Minibinder variants against a Eubacterium lipoyl-binding domain

An isoleucine on a strand of the target, a lipoyl-binding domain-containing protein from Eubacterium, lay beneath three side chains of a 63-residue helical minibinder. The site also held several small residues, a methionine and a scattering of glutamates. All structures and binding outcomes here were computed from modelled interfaces, and none was measured.

Target sequence: MKVPILIDHRAAPVIKDENVCECKKEPVLMTYKKAVIYWQKEMGASVSRGELVAEGEIEKQSIAVTAPSDGILSEICVMDGQKAGVDMPLGYIESED

Starting binder: SEMAEIMRLTALTIEAALRGDDEGFVRYSEELKEFMQRAGYSDYRNIFLQLVKFRLAVRRARQ

Here is the predicted structure of the unmutated complex.
Amino acid sequence: MKVPILIDHRAAPVIKDENVCECKKEPVLMTYKKAVIYWQKEMGASVSRGELVAEGEIEKQSIAVTAPSDGILSEICVMDGQKAGVDMPLGYIESED
Amino acid sequence: SEMAEIMRLTALTIEAALRGDDEGFVRYSEELKEFMQRAGYSDYRNIFLQLVKFRLAVRRARQ
């Protein structure tokens, strides 16, 4: 079963410095916005539902892109360094379930 | 010789799937892709998807 990897409309930020204020932990609204995509998994890698598979970079913020299901990353549609929004799949997971 | 190398890398990818070697599957499938691209074969995407489906079937059979 082929499952699309999508940017969430309310994307969770990626916090790399635990000393950041609570206002920087709020969801990033992705309506009408695009992020530069950086994959954290290679094609053929096993992924678990909720696992970080890519990061998106927007105006010095980073957003998390997570696996929608368990499976194997079987396709990448948006290459590292390219922009994407909520309107397109970033790649696909091949899932048993 | 090109076909022999494709067959070897495919067999290594299949063997990694059979033994549950996740890192080996990624490595050998990437090597196969790179070799096929350099040799001018355009069909790797379809072959890769079949290898992925095979790996999922092996995992299901071992549940």

On binder helix 2, F25 rested on target G44, and V26 on E42, G44 and A45. On helix 3, F48 covered target M43, G44 and S74, while V52, R55 and L56 surrounded target I72. Binder R55 also hydrogen-bonded to target S46 and the G44 backbone, and binder R45 and R60 formed salt bridges with target E75 and E96, respectively. Each round mutated the template, meaning the best design so far.

Round 1 introduced L56F, and the binder was predicted to bind less strongly. The leucine had fitted against target I72, E94 and E96, whereas the variant could not be placed reliably. A rigid aromatic ring may have been too bulky for that space.

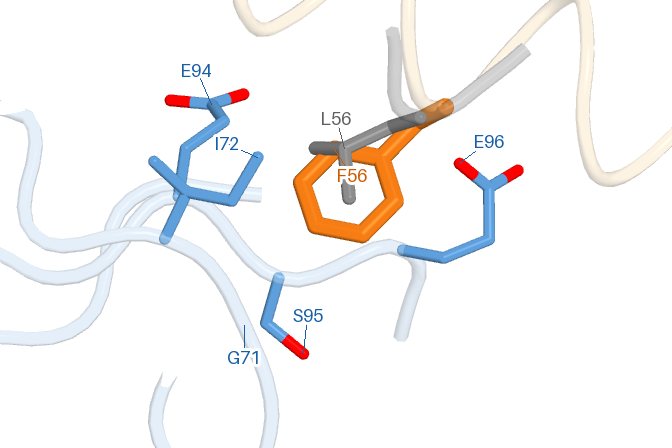
L56F, with the old side chain in gray, the new one in orange, and target residues including I72, E94 and E96 in blue. Only one of the repeated predictions is pictured each time, with dashes for its possible hydrogen bonds; the discussion ignores those that don't recur across predictions.

Round 2 was D22L+K53R, and predicted binding weakened relative to the template. Binder D22 on helix 2 had only grazed target S46, as K53 on helix 3 had grazed target E94. Such marginal contacts did not explain the loss, and the variant gave no dependable complex to inspect.

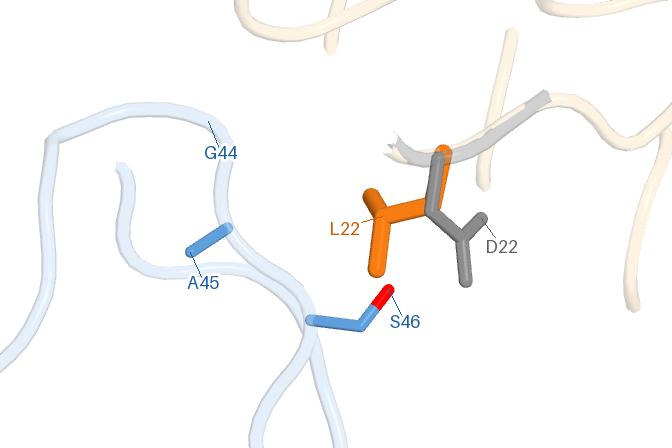
D22L beside target G44, A45 and S46.

In round 3, F48E+L49S pushed modelled binding downward and left the docking uncertain. Binder F48 had spanned target M43, G44 and S74, while L49 scarcely reached E94. Trading a broad hydrophobic ring for a carboxylate near an acidic surface was a plausible cost, though the serine could have contributed.

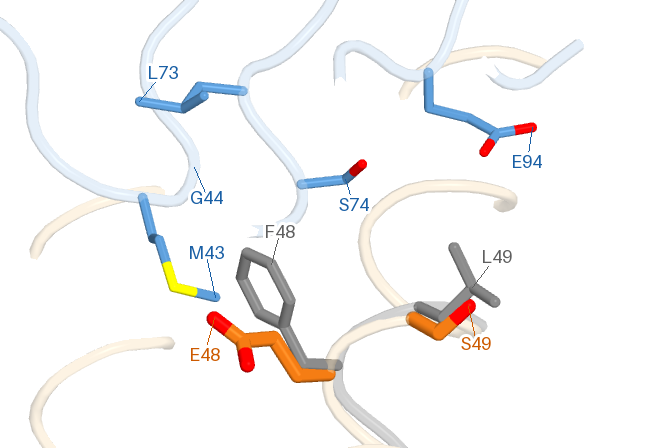
F48E+L49S with target M43, G44, S74 and E94.

Round 4's V52A, compared with the template, was predicted to reduce affinity. The valine had sat against target I72 and E94 in the middle of helix 3's contact face. No reliable arrangement emerged for alanine, which is two methyl groups smaller and probably left that packing incomplete.

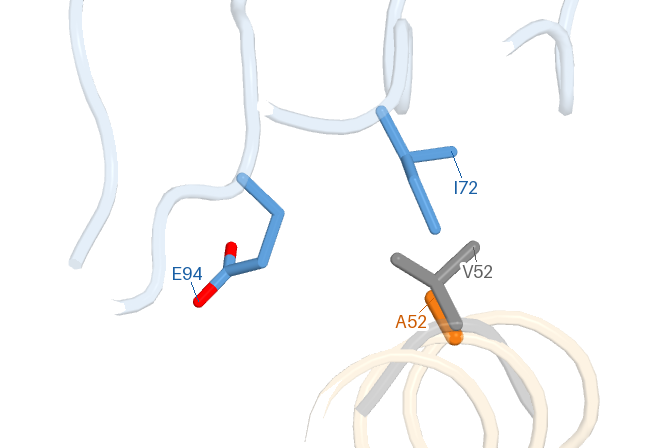
V52A facing target I72 and E94.

The V26S+R45G variant of round 5, modelled with the target, was seemingly a weaker binder, with no settled position. It gave up the valine lying on target E42, G44 and A45, and the arginine paired with target E75. Either loss could have mattered, as could glycine's tendency to loosen a helix.

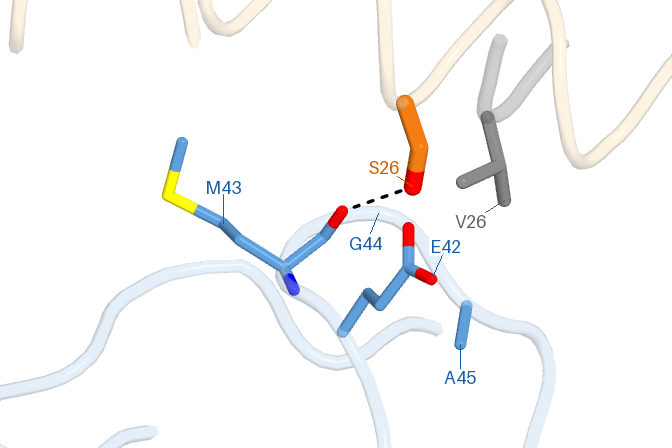
V26S near target E42, G44 and A45.

In round 6, the L49S+R59E variant was expected to associate less readily than the template. Both helix 3 residues had been peripheral, L49 brushing target E94 and R59 brushing S46, G71 and I72. The new geometry was unresolved, but reversing a positive charge may have been unfavorable at a site rich in glutamates.

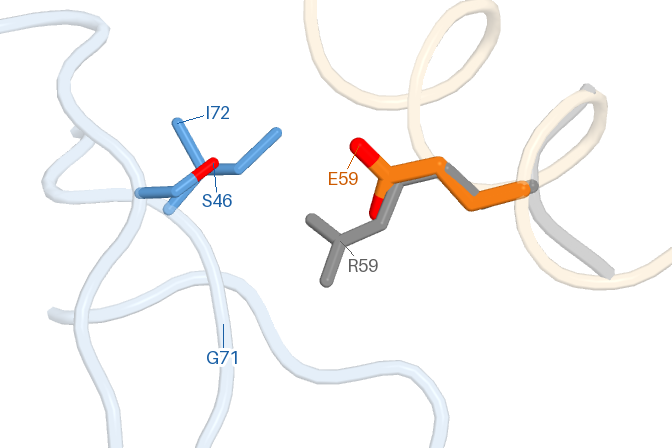
R59E alongside target S46, G71 and I72.

Bearing L56S in round 7, the binder was predicted to hold the target less strongly, and its placement was doubtful. A small polar serine could hardly reproduce leucine's coverage of target I72, E94 and E96. Together with the phenylalanine result, this suggested that both size and shape mattered here.

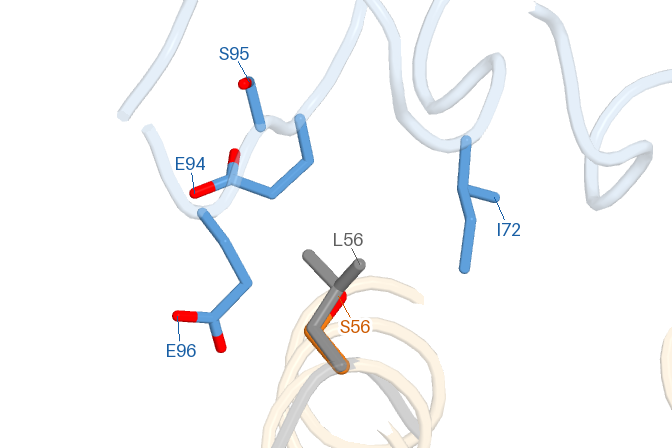
L56S with target I72, E94, S95 and E96.

Round 8 was E30R+R59N, and predicted binding improved. Binder E30 on helix 2 had lacked a steady partner, but R30 formed a salt bridge with target E42. N59 let go of the arginine's faint contacts with target S46, G71 and I72. The new charge pair was the likelier benefit, although neither mutation was tested alone. Both entered the template.

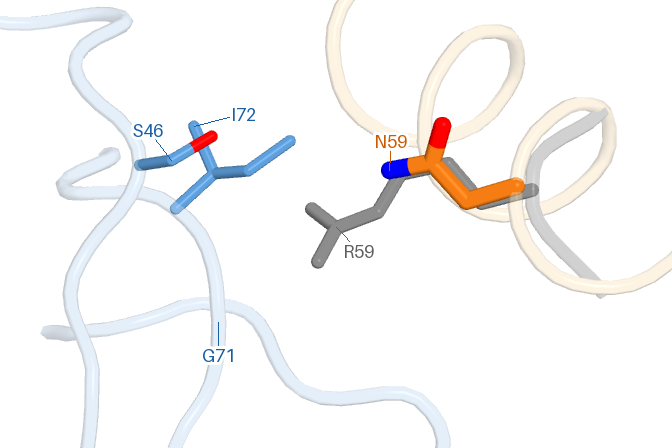
R59N next to target S46, G71 and I72.

In round 9, L56R+R60D drove computed binding sharply downward, with no trustworthy complex. In the template, L56 lay against target I72, E94, S95 and E96, and R60 against E96. Arginine probably suited the leucine's packing site poorly despite the nearby acids, while aspartate may have repelled E96.

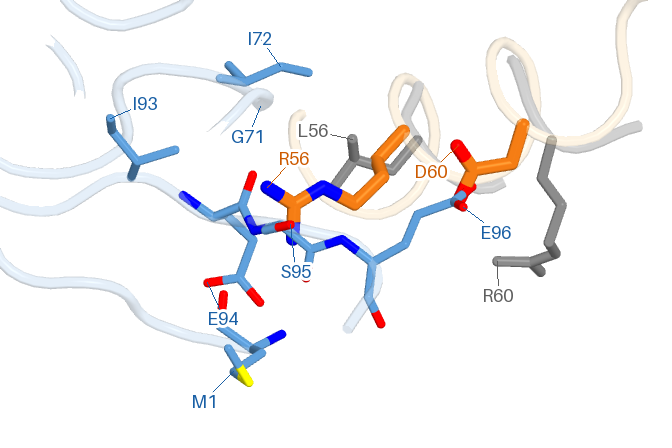
L56R+R60D among target I72, E94, S95 and E96.

Round 10's V26I+R55A was predicted to reduce affinity greatly. Isoleucine added bulk where V26 met target E42, G44 and A45. Alanine removed the side chain that had touched target I72 and hydrogen-bonded to S46 and the G44 backbone. Without a reliable structure, crowding and lost contacts both remained possible causes.

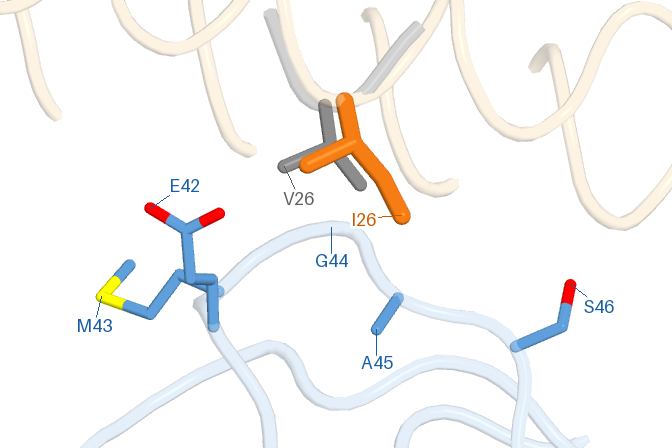
V26I beside target E42, G44 and A45.

The L56N+R60N variant of round 11 appeared in modelling to be a much weaker binder and found no clear docking position. Short, neutral amides replaced the leucine spanning target I72 and E94 through E96, and the arginine beside E96. The pair likely sacrificed both hydrophobic packing and charge attraction.

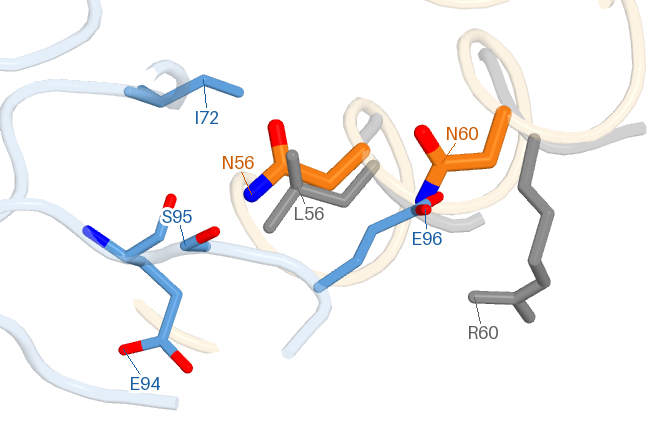
L56N+R60N facing target I72, E94 and E96.

In round 12, the K33R variant was expected to associate far more readily than the template. Binder K33 on helix 2 had made no lasting contact, whereas R33 lay against target M43. Since the charge was unchanged, arginine's reach and flat guanidinium group probably helped. Elsewhere, binder R45 lost its salt bridge with target E75 but also escaped the like charge of target K2. K33R was carried forward.

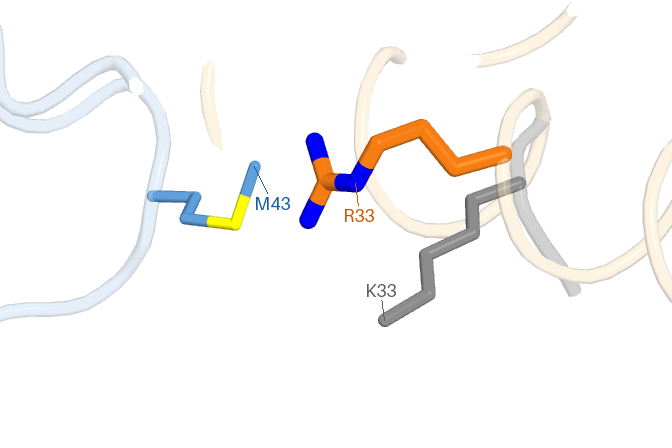
K33R next to target M43.

With R55L in round 13, the binder was predicted to bind far less strongly. By this stage, R55 retained only its packing against target I72. Leucine might have seemed a natural partner for isoleucine, yet it yielded no convincing complex. That single contact did not explain so large a drop.

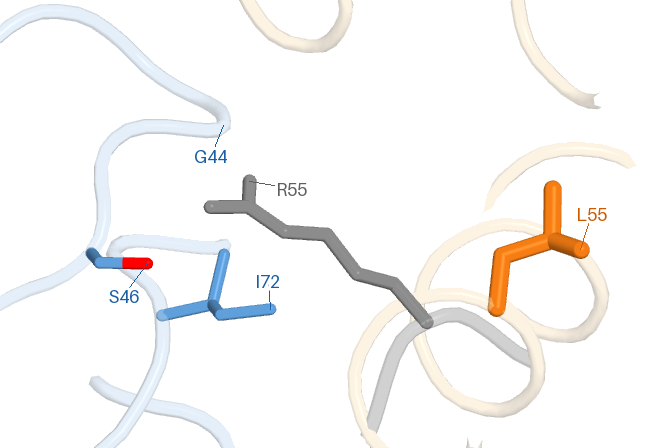
R55L with target G44, S46 and I72.

Round 14 was D22S+R33F, and predicted binding weakened greatly. S22 lost the aspartate's slight touch on target S46, while F33 still met target M43. On helix 3, binder F48 lost contact with target G44, and L56 with S95. Touching M43 was apparently not sufficient, though the blame could not be assigned to either mutation.

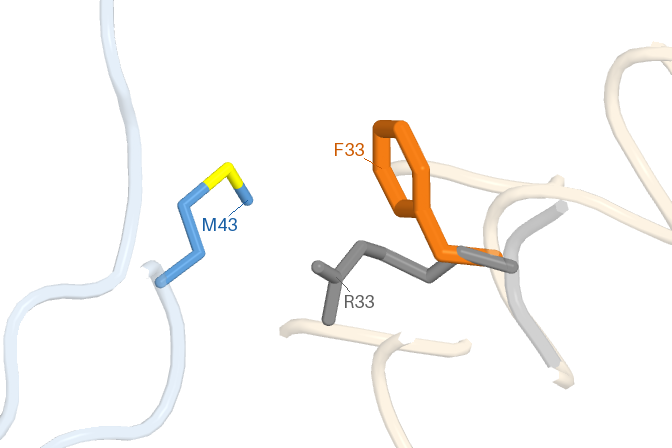
R33F beside target M43.

In round 15, R55T+N59R pushed modelled binding upward. T55 kept the contact with target I72. Where N59 had been unengaged, R59 lay on I72, hydrogen-bonded to target S46 and formed a salt bridge with E96. Arginine at 59 had hardly reached the target in the starting binder, so the shorter threonine, one helical turn away, may have made room for it. The pair joined the template.

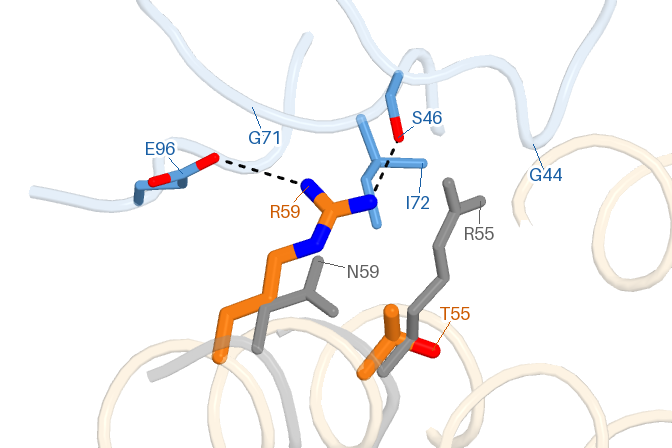
R55T+N59R with target S46, I72 and E96.

Round 16's V52L+R59L, compared with that template, was predicted to cut affinity severely, and the binder's position became uncertain. Leucine at 59 could supply neither the hydrogen bond to target S46 nor the salt bridge to E96. At 52, the longer side chain may also have crowded target I72 and E94.

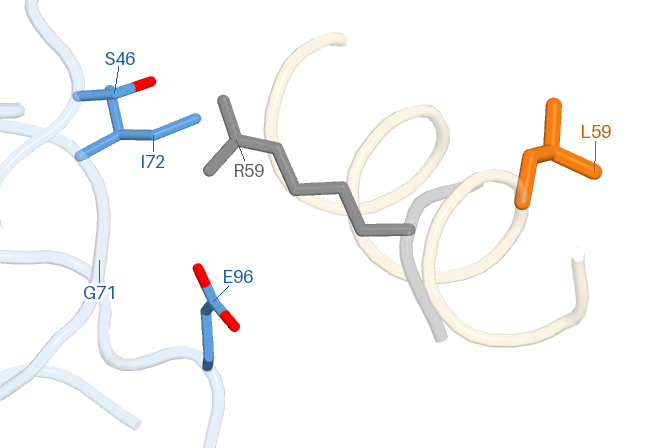
R59L near target S46, I72 and E96.

The L49G variant of round 17, modelled in complex, was seemingly a weaker binder. Binder L49 had only skimmed target S74 and E94, and glycine made no steady contact. With so little interface lost, part of the cost may have come from a less stable helix 3.

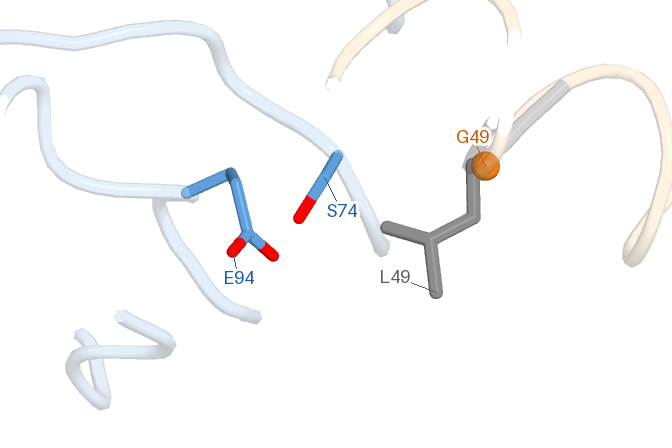
L49G alongside target S74 and E94.

In round 18, the V26R+R60K variant was expected to associate about as readily as the template. R26 kept the valine's contacts and added a salt bridge to target E42, while K60 lost the hydrogen bond to the target E96 backbone. Binder D22 settled onto target S46, but F25 left G44. Gains and losses apparently cancelled, and the template was retained.

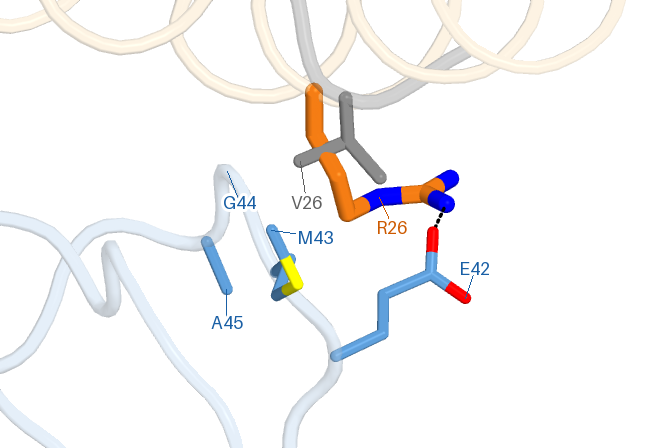
V26R facing target E42, G44 and A45.

Bearing L49T+R59D in round 19, the binder was predicted to bind far less strongly and could not be docked with confidence. Aspartate put a short, negative side chain where arginine had engaged target S46, I72 and E96, probably turning attraction into repulsion. Threonine, a poorer helix former than the leucine near target S74 and E94, may have added to the loss.

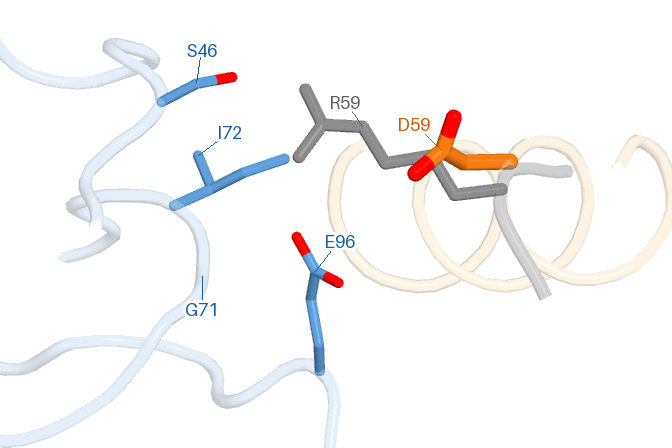
R59D with target S46, I72 and E96.

The best design overall was the round 15 template, which had a confidently modelled interface and was predicted to bind far better than the start. Its net mutations were E30R+K33R+R55T, position 59 having returned to arginine.

Final binder: SEMAEIMRLTALTIEAALRGDDEGFVRYSRELREFMQRAGYSDYRNIFLQLVKFTLAVRRARQ

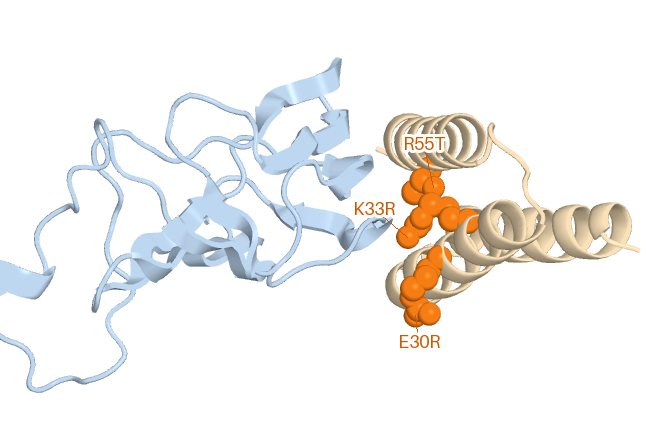
The final complex, with the target in pale blue, the binder in pale orange and side chains that differ from the start as orange spheres.

The predictions favored a binder with a closely fitted hydrophobic center. F25 and V26 covered the target around G44, aromatic F48 spanned M43, G44 and S74, and aliphatic V52 and L56 met I72 and E94. Around that center they favored arginines: binder R30 paired with target E42, R33 lay on M43, R59 reached S46, I72 and E96, and R60 bonded to the E96 backbone. Threonine at 55 did well alongside R59, and V26R+R60K was tolerated without benefit.

The predictions argued against shrinking binder V52, replacing L56 with an aromatic or polar residue, and placing leucine at 55 or glycine at 49. Variants with acidic side chains at 48, 59 or 60 also fared poorly, consistent with the target's glutamates, although each carried a second mutation.